# Side-chain changes in a minibinder for YafP

A surface that mixes exposed hydrocarbon with charged groups poses a chemical problem: a binder must cover the nonpolar atoms while leaving the polar ones paired or in water. The site considered here, on the bacterial N-acetyltransferase YafP, combines a nonpolar patch, an exposed strand edge and several acidic side chains. Structures and binding effects were all predicted by computation, and experiments might give different answers.

Target sequence: MKITILPYTDACATEITDLHHACVHAIDPHIYSREQQEAWAHTPPNYPYWVKRLALKKPFMAMVEATIVGFIELEDNGHIDCAYTHPAYQKRGVMSELFAYTQNLAEQKGIKRLYLEASIVAKPFFEKRGFKTLHRNEIKRNGQMIVNFSMEKMLS

Starting binder, 65 residues: QTEEEEEEALEEAMAALFELGRAIRRRMREAYRRGDEEGYERAEAYKELWQKAAQRYQRLAQRRR

This is the structural model for those sequences.
């Protein structure tokens, strides 16, 4: 399986939005309930919101055989906002390659600290890559409480 | 100015690469639905070419920046 890391283009916006929605709704409902998943990723997705958001965030994408299989967002201050892998491609090295690319880019830019808010399902991935948990968060969104974890990794 | 023209060309190339990928995937689905074996094999060959083009694009974009 050959993974290619490519920059964002506006033509990708709908497919990335659908990938995000699919990722959230594929989570085991014993971890995040169907009501929590819906509060996190509305059905149907808010495409106008995502189009504007993605034009600013400009994620890096992982593509396999012309399909977007993952994306990651790195902000200039070291914040990683979205990090998602298509449900059919999980545990096949996609996020490992996206994150390796992202950390290398951050180092080239002189960024000294990466930080993020990991879901319950994403937390172990980032722990294995040297992130430490700072605290557990409970975020109220659309009438649902959603748990995530503030995490950081020092670079250098 | 030449660097700005090169960046615009890379952005245009990425958009074109993505749209080509979408077209290939659509034709594969249509060929599969119809049992069009020849159309499916053509689309698979285009996917392989797409992958090579994407890898070349990645190298070019990383070298520039």
């Amino acid at each position: 399986m050959k993974i290619t890391i490519l920059p964002y283009t506006d033509a990708c916006a709908t497919e990335i939005t659908d990938l995000h929605h699919a990722c959230v709704h594929a989570i085991d409902p014993h971890i995040y309930s169907r009501e929590q998943q819906e509060a996190w990723a509305h059905t149907p997705p808010n495409y106008p919101y995502w189009v504007k958001r993605l034009a600013l965030k400009k994620p890096f994408m992982a593509m396999v055989e012309a399909t977007i299989v993952g994306f990651i967002e790195l902000e200039d201050n070291g914040h990683i906002d979205c990090a998602y892998t298509h449900p059919a491609y999980q545990k096949r090295g996609v996020m490992s390659e996206l994150f390796a690319y992202t950390q290398n880019l951050a180092e080239q830019k002189g960024i000294k600290r990466l930080y993020l808010e990991a879901s319950i399902v994403a937390k172990p991935f980032f722990e294995k890559r040297g992130f430490k948990t700072l605290h557990r968060n409970e975020i109220k969104r659309n009438g649902q409480m959603i748990v995530n974890f503030s995490m950081e990794k020092m670079l250098s | 100015q030449t660097e700005e023209e090169e960046e615009e060309a890379l952005e245009e190339a990425m958009a074109a690469l993505f749209e080509l990928g979408r077209a290939i995937r659509r034709r594969m689905r249509e060929a599969y639905r119809r049992g069009d074996e020849e159309g499916y094999e053509r689309a698979e060959a285009y996917k392989e070419l797409w992958q090579k083009a994407a890898q070349r694009y990645q190298r070019l974009a990383q070298r520039r920046r």

The binder met the target with two helices, the first carrying Met14, Phe18 and Arg25, and the second running through Lys47, Trp50, Gln51, Tyr57 and Gln58. Each round mutated the template, meaning the best design so far, and was compared with it.

## The nonpolar patch and the strand edge

Round 1 changed Arg25 to Tyr and Gln51 to Arg, and predicted affinity fell steeply. No reliable binding arrangement emerged. Arg25, on the first helix, had formed a salt bridge with target Glu15 and a hydrogen bond to the backbone of target Ala66. Gln51, on the second, had hydrogen-bonded to target Thr4 and the Glu65 backbone. Either change could have disrupted these polar anchors.

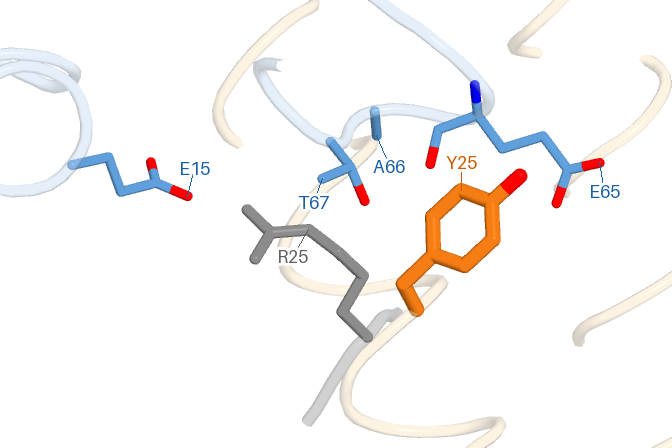
Arg25 to Tyr near target Glu15, Glu65, Ala66 and Thr67, with the old side chain gray, the new one orange and target residues blue. Each close-up shows one of several predicted models, with close polar atoms joined by dashes; only those that persist from model to model count as bonds in the text.

In round 2, Phe18 to Leu caused a large fall in predicted affinity and left the pose uncertain. The ring had rested on target Ala11, Cys12, Glu15, Met63 and Ile68. Leucine is also hydrophobic, but was probably too small and differently shaped to cover this patch.

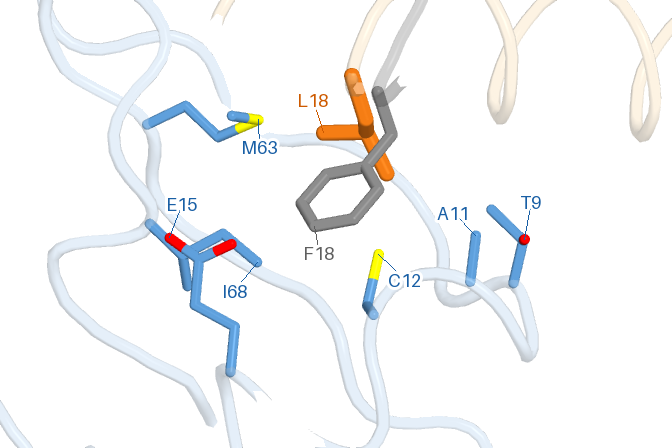
Phe18 to Leu among target Thr9, Ala11, Cys12, Glu15, Met63 and Ile68.

Round 3, Gln55 to Asp, left predicted affinity about level. Glutamine had only grazed target Lys2 and Thr4, whereas aspartate made a salt bridge to the former and a hydrogen bond to the latter. Binder Arg22 also paired with target Glu15. However, binder Ala54 and Tyr57 lost their packing on the target, perhaps cancelling these gains. The template was kept.

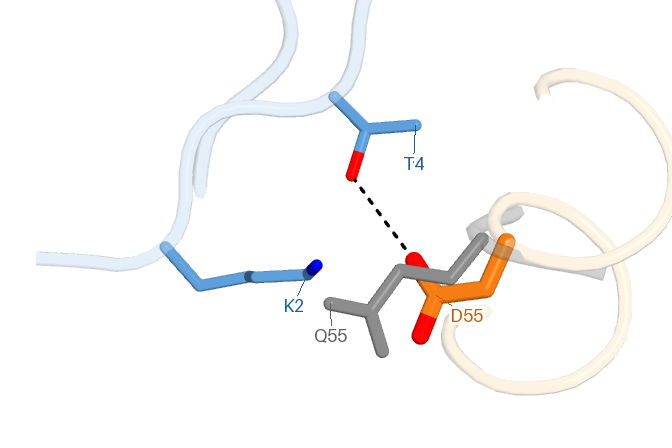
Gln55 to Asp beside target Lys2 and Thr4.

Round 4 combined Ala15 to Gly with Gln58 to Phe, and predicted affinity dropped sharply, with no dependable pose. Binder Ala15 had scarcely reached target Thr9, but glycine tends to weaken helices. Gln58 had hydrogen-bonded to the backbone of target Ile5, which a phenyl ring cannot do. The two effects could not be separated.

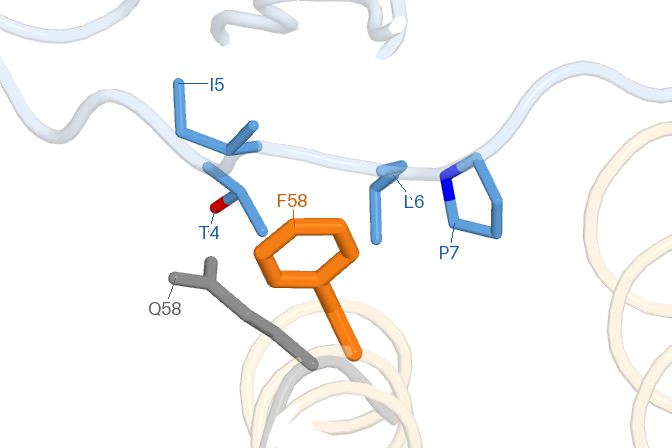
Gln58 to Phe, laid onto the earlier design's pose, with target Thr4, Ile5, Leu6 and Pro7.

With Phe18 to Asn in round 5, predicted affinity fell far and the binder could not be placed with confidence. A small polar amide presumably made a poor cover for target Met63 and Ile68.

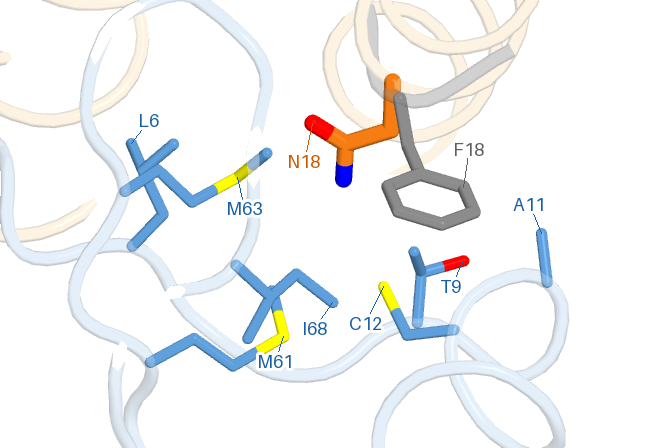
Phe18 to Asn, laid onto the earlier design's pose, with target residues including Cys12, Met63 and Ile68.

## Around target Leu6 and the interface margins

Round 6 changed Met14 to Gln, giving a large fall in predicted affinity and an unresolved pose. This first-helix methionine had lain against target Leu6, Pro7 and Thr9. Glutamine is similar in length, so its polarity was the likelier problem.

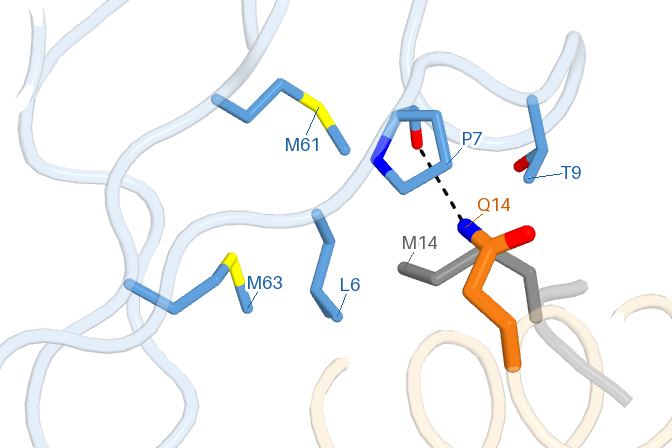
Met14 to Gln near target Leu6, Pro7, Thr9, Met61 and Met63.

In round 7, Leu17 to Val accompanied Gln51 to Arg, and predicted affinity fell heavily. No convincing complex formed. Leu17 had only brushed target Leu6, while arginine would have put a longer, positive side chain beside target Lys2. Its presence in round 1 as well made it a suspect, although it was not tested alone.

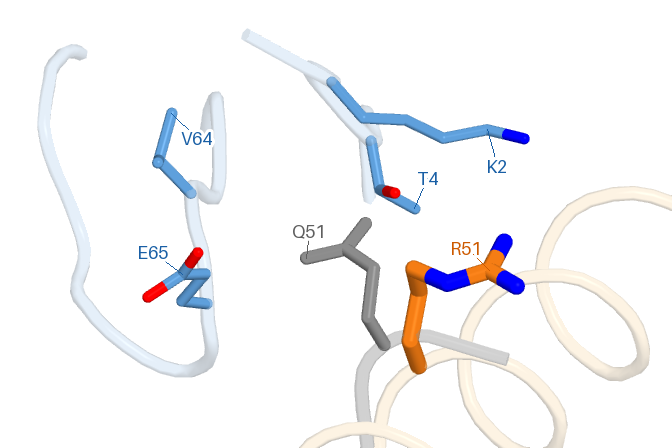
Gln51 to Arg near target Lys2, Thr4, Val64 and Glu65.

Arg22 to Phe, in round 8, lowered predicted affinity greatly and left the docking in doubt. Arg22 had made only glancing contact with target Ala11, which does not explain so large an effect. Its charge may have complemented nearby target Glu15.

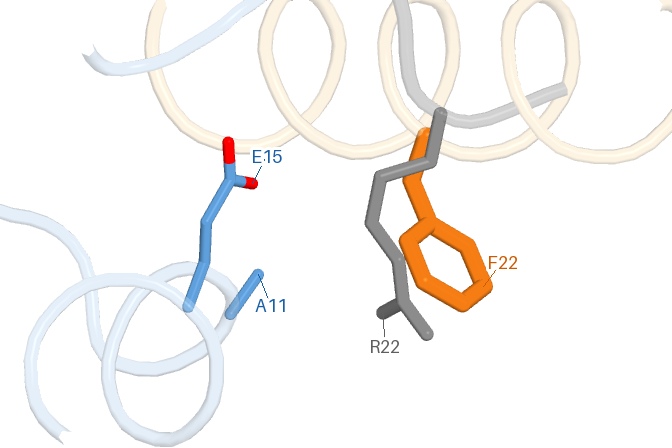
Arg22 to Phe near target Ala11 and Glu15.

Round 9 tested Gln51 to Pro, and predicted affinity plunged, with no trustworthy pose. Proline cannot reproduce the side-chain hydrogen bonds to target Thr4 and Glu65, and it probably also distorted the second helix.

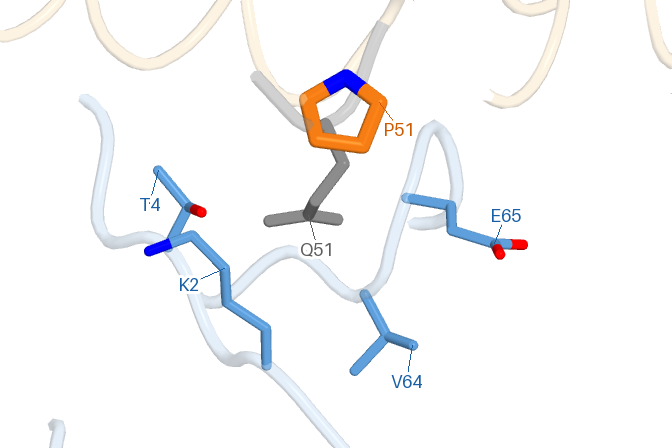
Gln51 to Pro near target Lys2, Thr4, Val64 and Glu65.

Round 10 paired Leu17 to Glu with Gln55 to Leu. Predicted affinity fell markedly, and the binding mode became uncertain. Both original residues had been marginal to the interface, so lost contacts explained little. A charge near target Leu6, or a nonpolar group beside target Lys2 and Thr4, may have been unfavorable.

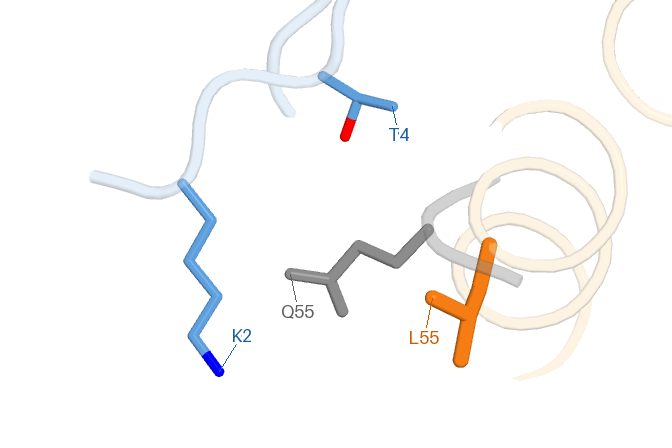
Gln55 to Leu, laid onto the earlier design's pose, with target Lys2 and Thr4.

After Tyr57 to Glu in round 11, predicted affinity fell plainly. The second-helix ring had covered target Leu6 and Pro7, whereas glutamate only skimmed Leu6. A new hydrogen bond from binder Arg22 to the backbone of target Ala11 apparently did not make up for that packing.

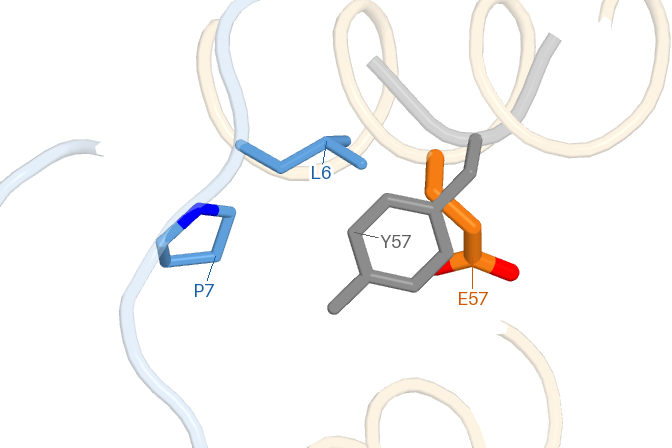
Tyr57 to Glu beside target Leu6 and Pro7.

## Near target Glu15 and Thr4

Round 12 changed Arg25 to Lys, and predicted affinity rose clearly. Lysine kept the salt bridge to target Glu15, along with the backbone hydrogen bond and packing at target Ala66. These unchanged contacts did not explain the gain, though the smaller charged group may have fitted more easily. This design became the template.

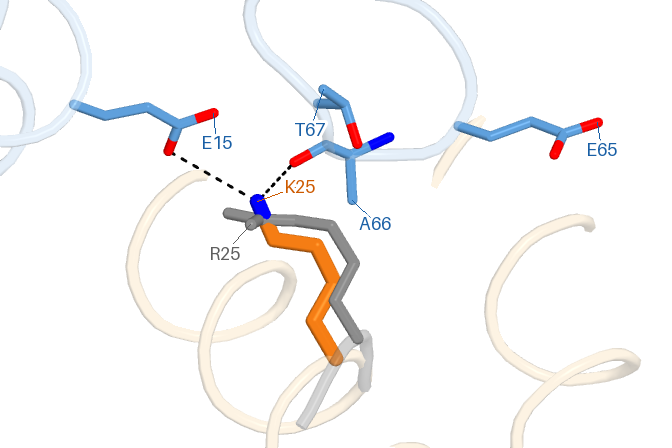
Arg25 to Lys near target Glu15, Glu65, Ala66 and Thr67.

Gln58 to Trp, in round 13, brought a steep fall in predicted affinity and no settled pose. Glutamine had leaned on target Thr4 while hydrogen-bonding to the Ile5 backbone. As may have happened with phenylalanine in round 4, a bulky ring probably could not take the amide's place at the strand edge.

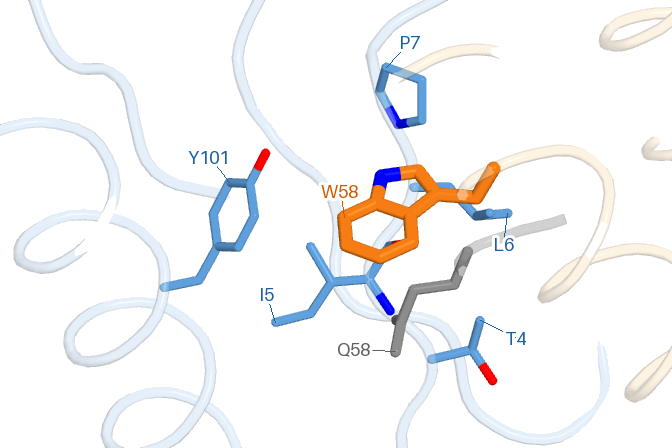
Gln58 to Trp near target Thr4, Ile5, Leu6, Pro7 and Tyr101.

In round 14, Phe18 to Tyr produced a clear rise in predicted affinity. The ring retained its packing on target Thr9, Ala11, Cys12, Met63 and Ile68, and gained a hydrogen bond to target Glu15. The added hydroxyl seemed to serve the polar rim without sacrificing nonpolar coverage, although binder Gln51 lost its hydrogen bond to target Thr4. Tyr18 joined Lys25 in the template.

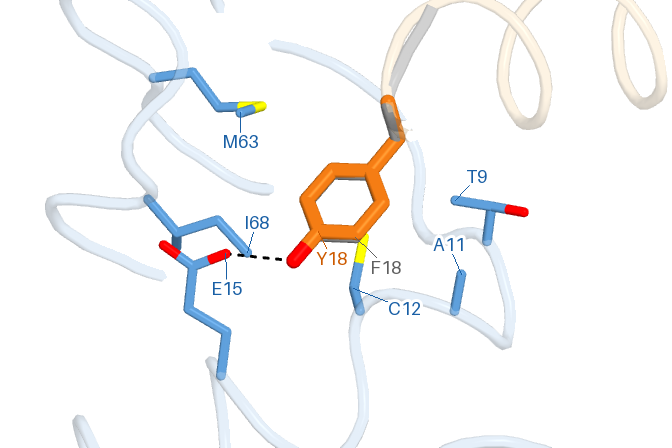
Phe18 to Tyr among target Thr9, Ala11, Cys12, Glu15, Met63 and Ile68.

Round 15, Ala54 to Val, sent predicted affinity far down. Alanine had packed on target Thr4, and valine reached target Leu6 as well, but binder Gln51 lost its hydrogen bond to the backbone of target Glu65. The branched side chain may have wedged the second helix out of position.

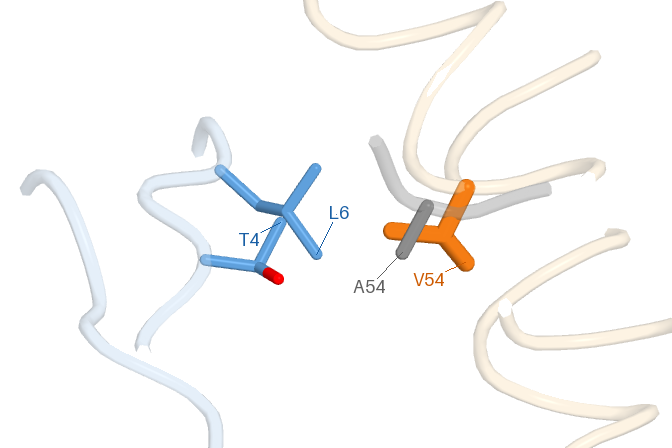
Ala54 to Val beside target Thr4 and Leu6.

Round 16 combined Ala15 to Tyr with Leu17 to Val, and predicted affinity held roughly steady. Tyrosine settled against target Ala11, while valine made no lasting target contact. Binder Gln51 switched its hydrogen bond from the target's Glu65 backbone to Thr4, and binder Ala54 lost its packing on Thr4. The tolerance of Val17 here cast further suspicion on Arg51 in round 7, though the backgrounds differed. Neither mutation was retained.

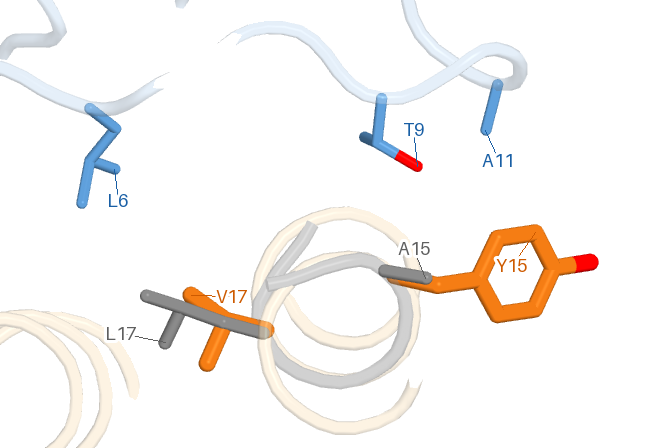
Ala15 to Tyr and Leu17 to Val near target Leu6, Thr9 and Ala11.

## The acidic rim and the center

With Ala15 to Arg and Lys47 to Met in round 17, predicted affinity rose plainly. Where alanine had hardly met the target, arginine packed on target Ala11 and formed a salt bridge with target Asp10. On the second helix, methionine gave up lysine's salt bridge to target Glu65 but packed against both Glu65 and Ala66 in that loop. Either the new ion pair or the broader packing could have been responsible, and both mutations entered the template.

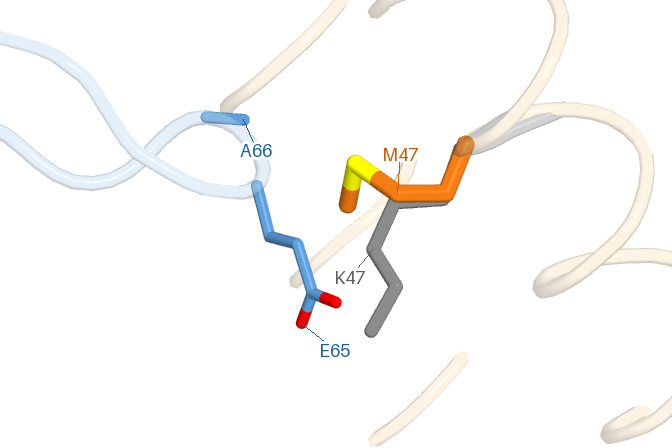
Lys47 to Met beside target Glu65 and Ala66.

Round 18 changed Tyr18 to Glu, and predicted affinity fell sharply, leaving no credible pose. The mutation removed the ring from the nonpolar patch and would have put a negative charge near target Glu15. Together with the leucine and asparagine variants, this suggested a need for an aromatic side chain.

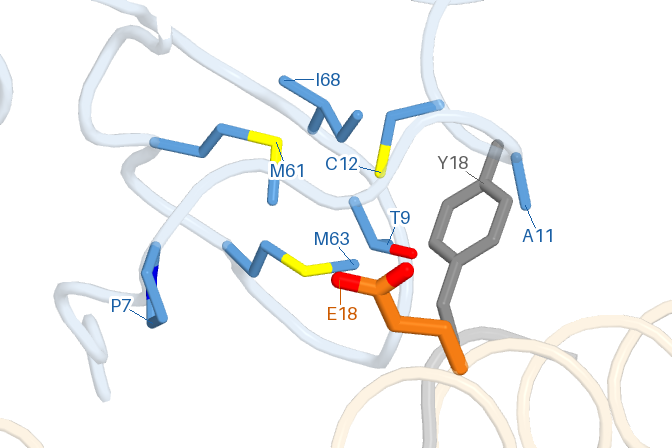
Tyr18 to Glu, laid onto the earlier design's pose, with target residues including Ala11, Cys12, Met63 and Ile68.

In round 19, Leu17 to Tyr led to a large fall in predicted affinity. Tyrosine packed on target Leu6 more fully than leucine had, but binder Trp50 lost contact with target Glu65, and binder Gln51 with target Lys2. The larger ring may have displaced the second helix.

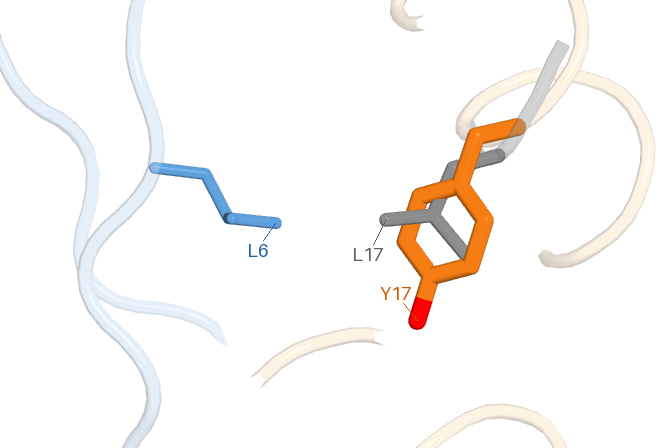
Leu17 to Tyr beside target Leu6.

## The interface as a whole

The best design came from round 17 and carried Ala15 to Arg, Phe18 to Tyr, Arg25 to Lys and Lys47 to Met. Its predicted affinity was far above that of the starting binder, and its interface was modelled with confidence.

Final binder: QTEEEEEEALEEAMRALYELGRAIKRRMREAYRRGDEEGYERAEAYMELWQKAAQRYQRLAQRRR

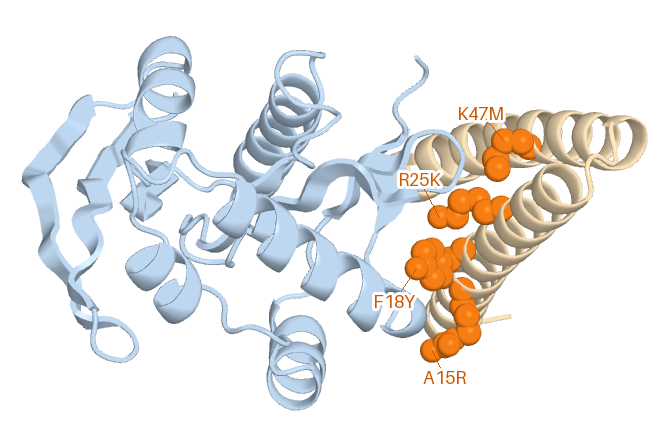
The final complex, with the target pale blue, the binder pale orange and side chains that differ from the start as orange spheres.

The predictions favored an aromatic ring at binder position 18, preferably tyrosine, to cover the patch around target Met63 and Ile68 and hydrogen-bond to target Glu15. Binder Met14 and Tyr57 supplied nonpolar cover for target Leu6 and Pro7. Binder Trp50 packed on target Met63 and the adjoining loop, and Gln62 on target Tyr101, but neither was varied.

At the rim, the predictions favored lysine at binder position 25, facing target Glu15, and retention of Arg22. Binder Arg15 and Met47, by target Asp10 and Glu65 respectively, were supported only as a pair. Along the target's strand, they favored glutamine at binder positions 51 and 58 and a small alanine at 54.

The predictions argued against replacing binder residues 14, 18 or 57 with polar, nonaromatic side chains, against proline at 51, and against extra bulk at 17, 54 or 58. Added contacts did not help when they came at the expense of the existing fit.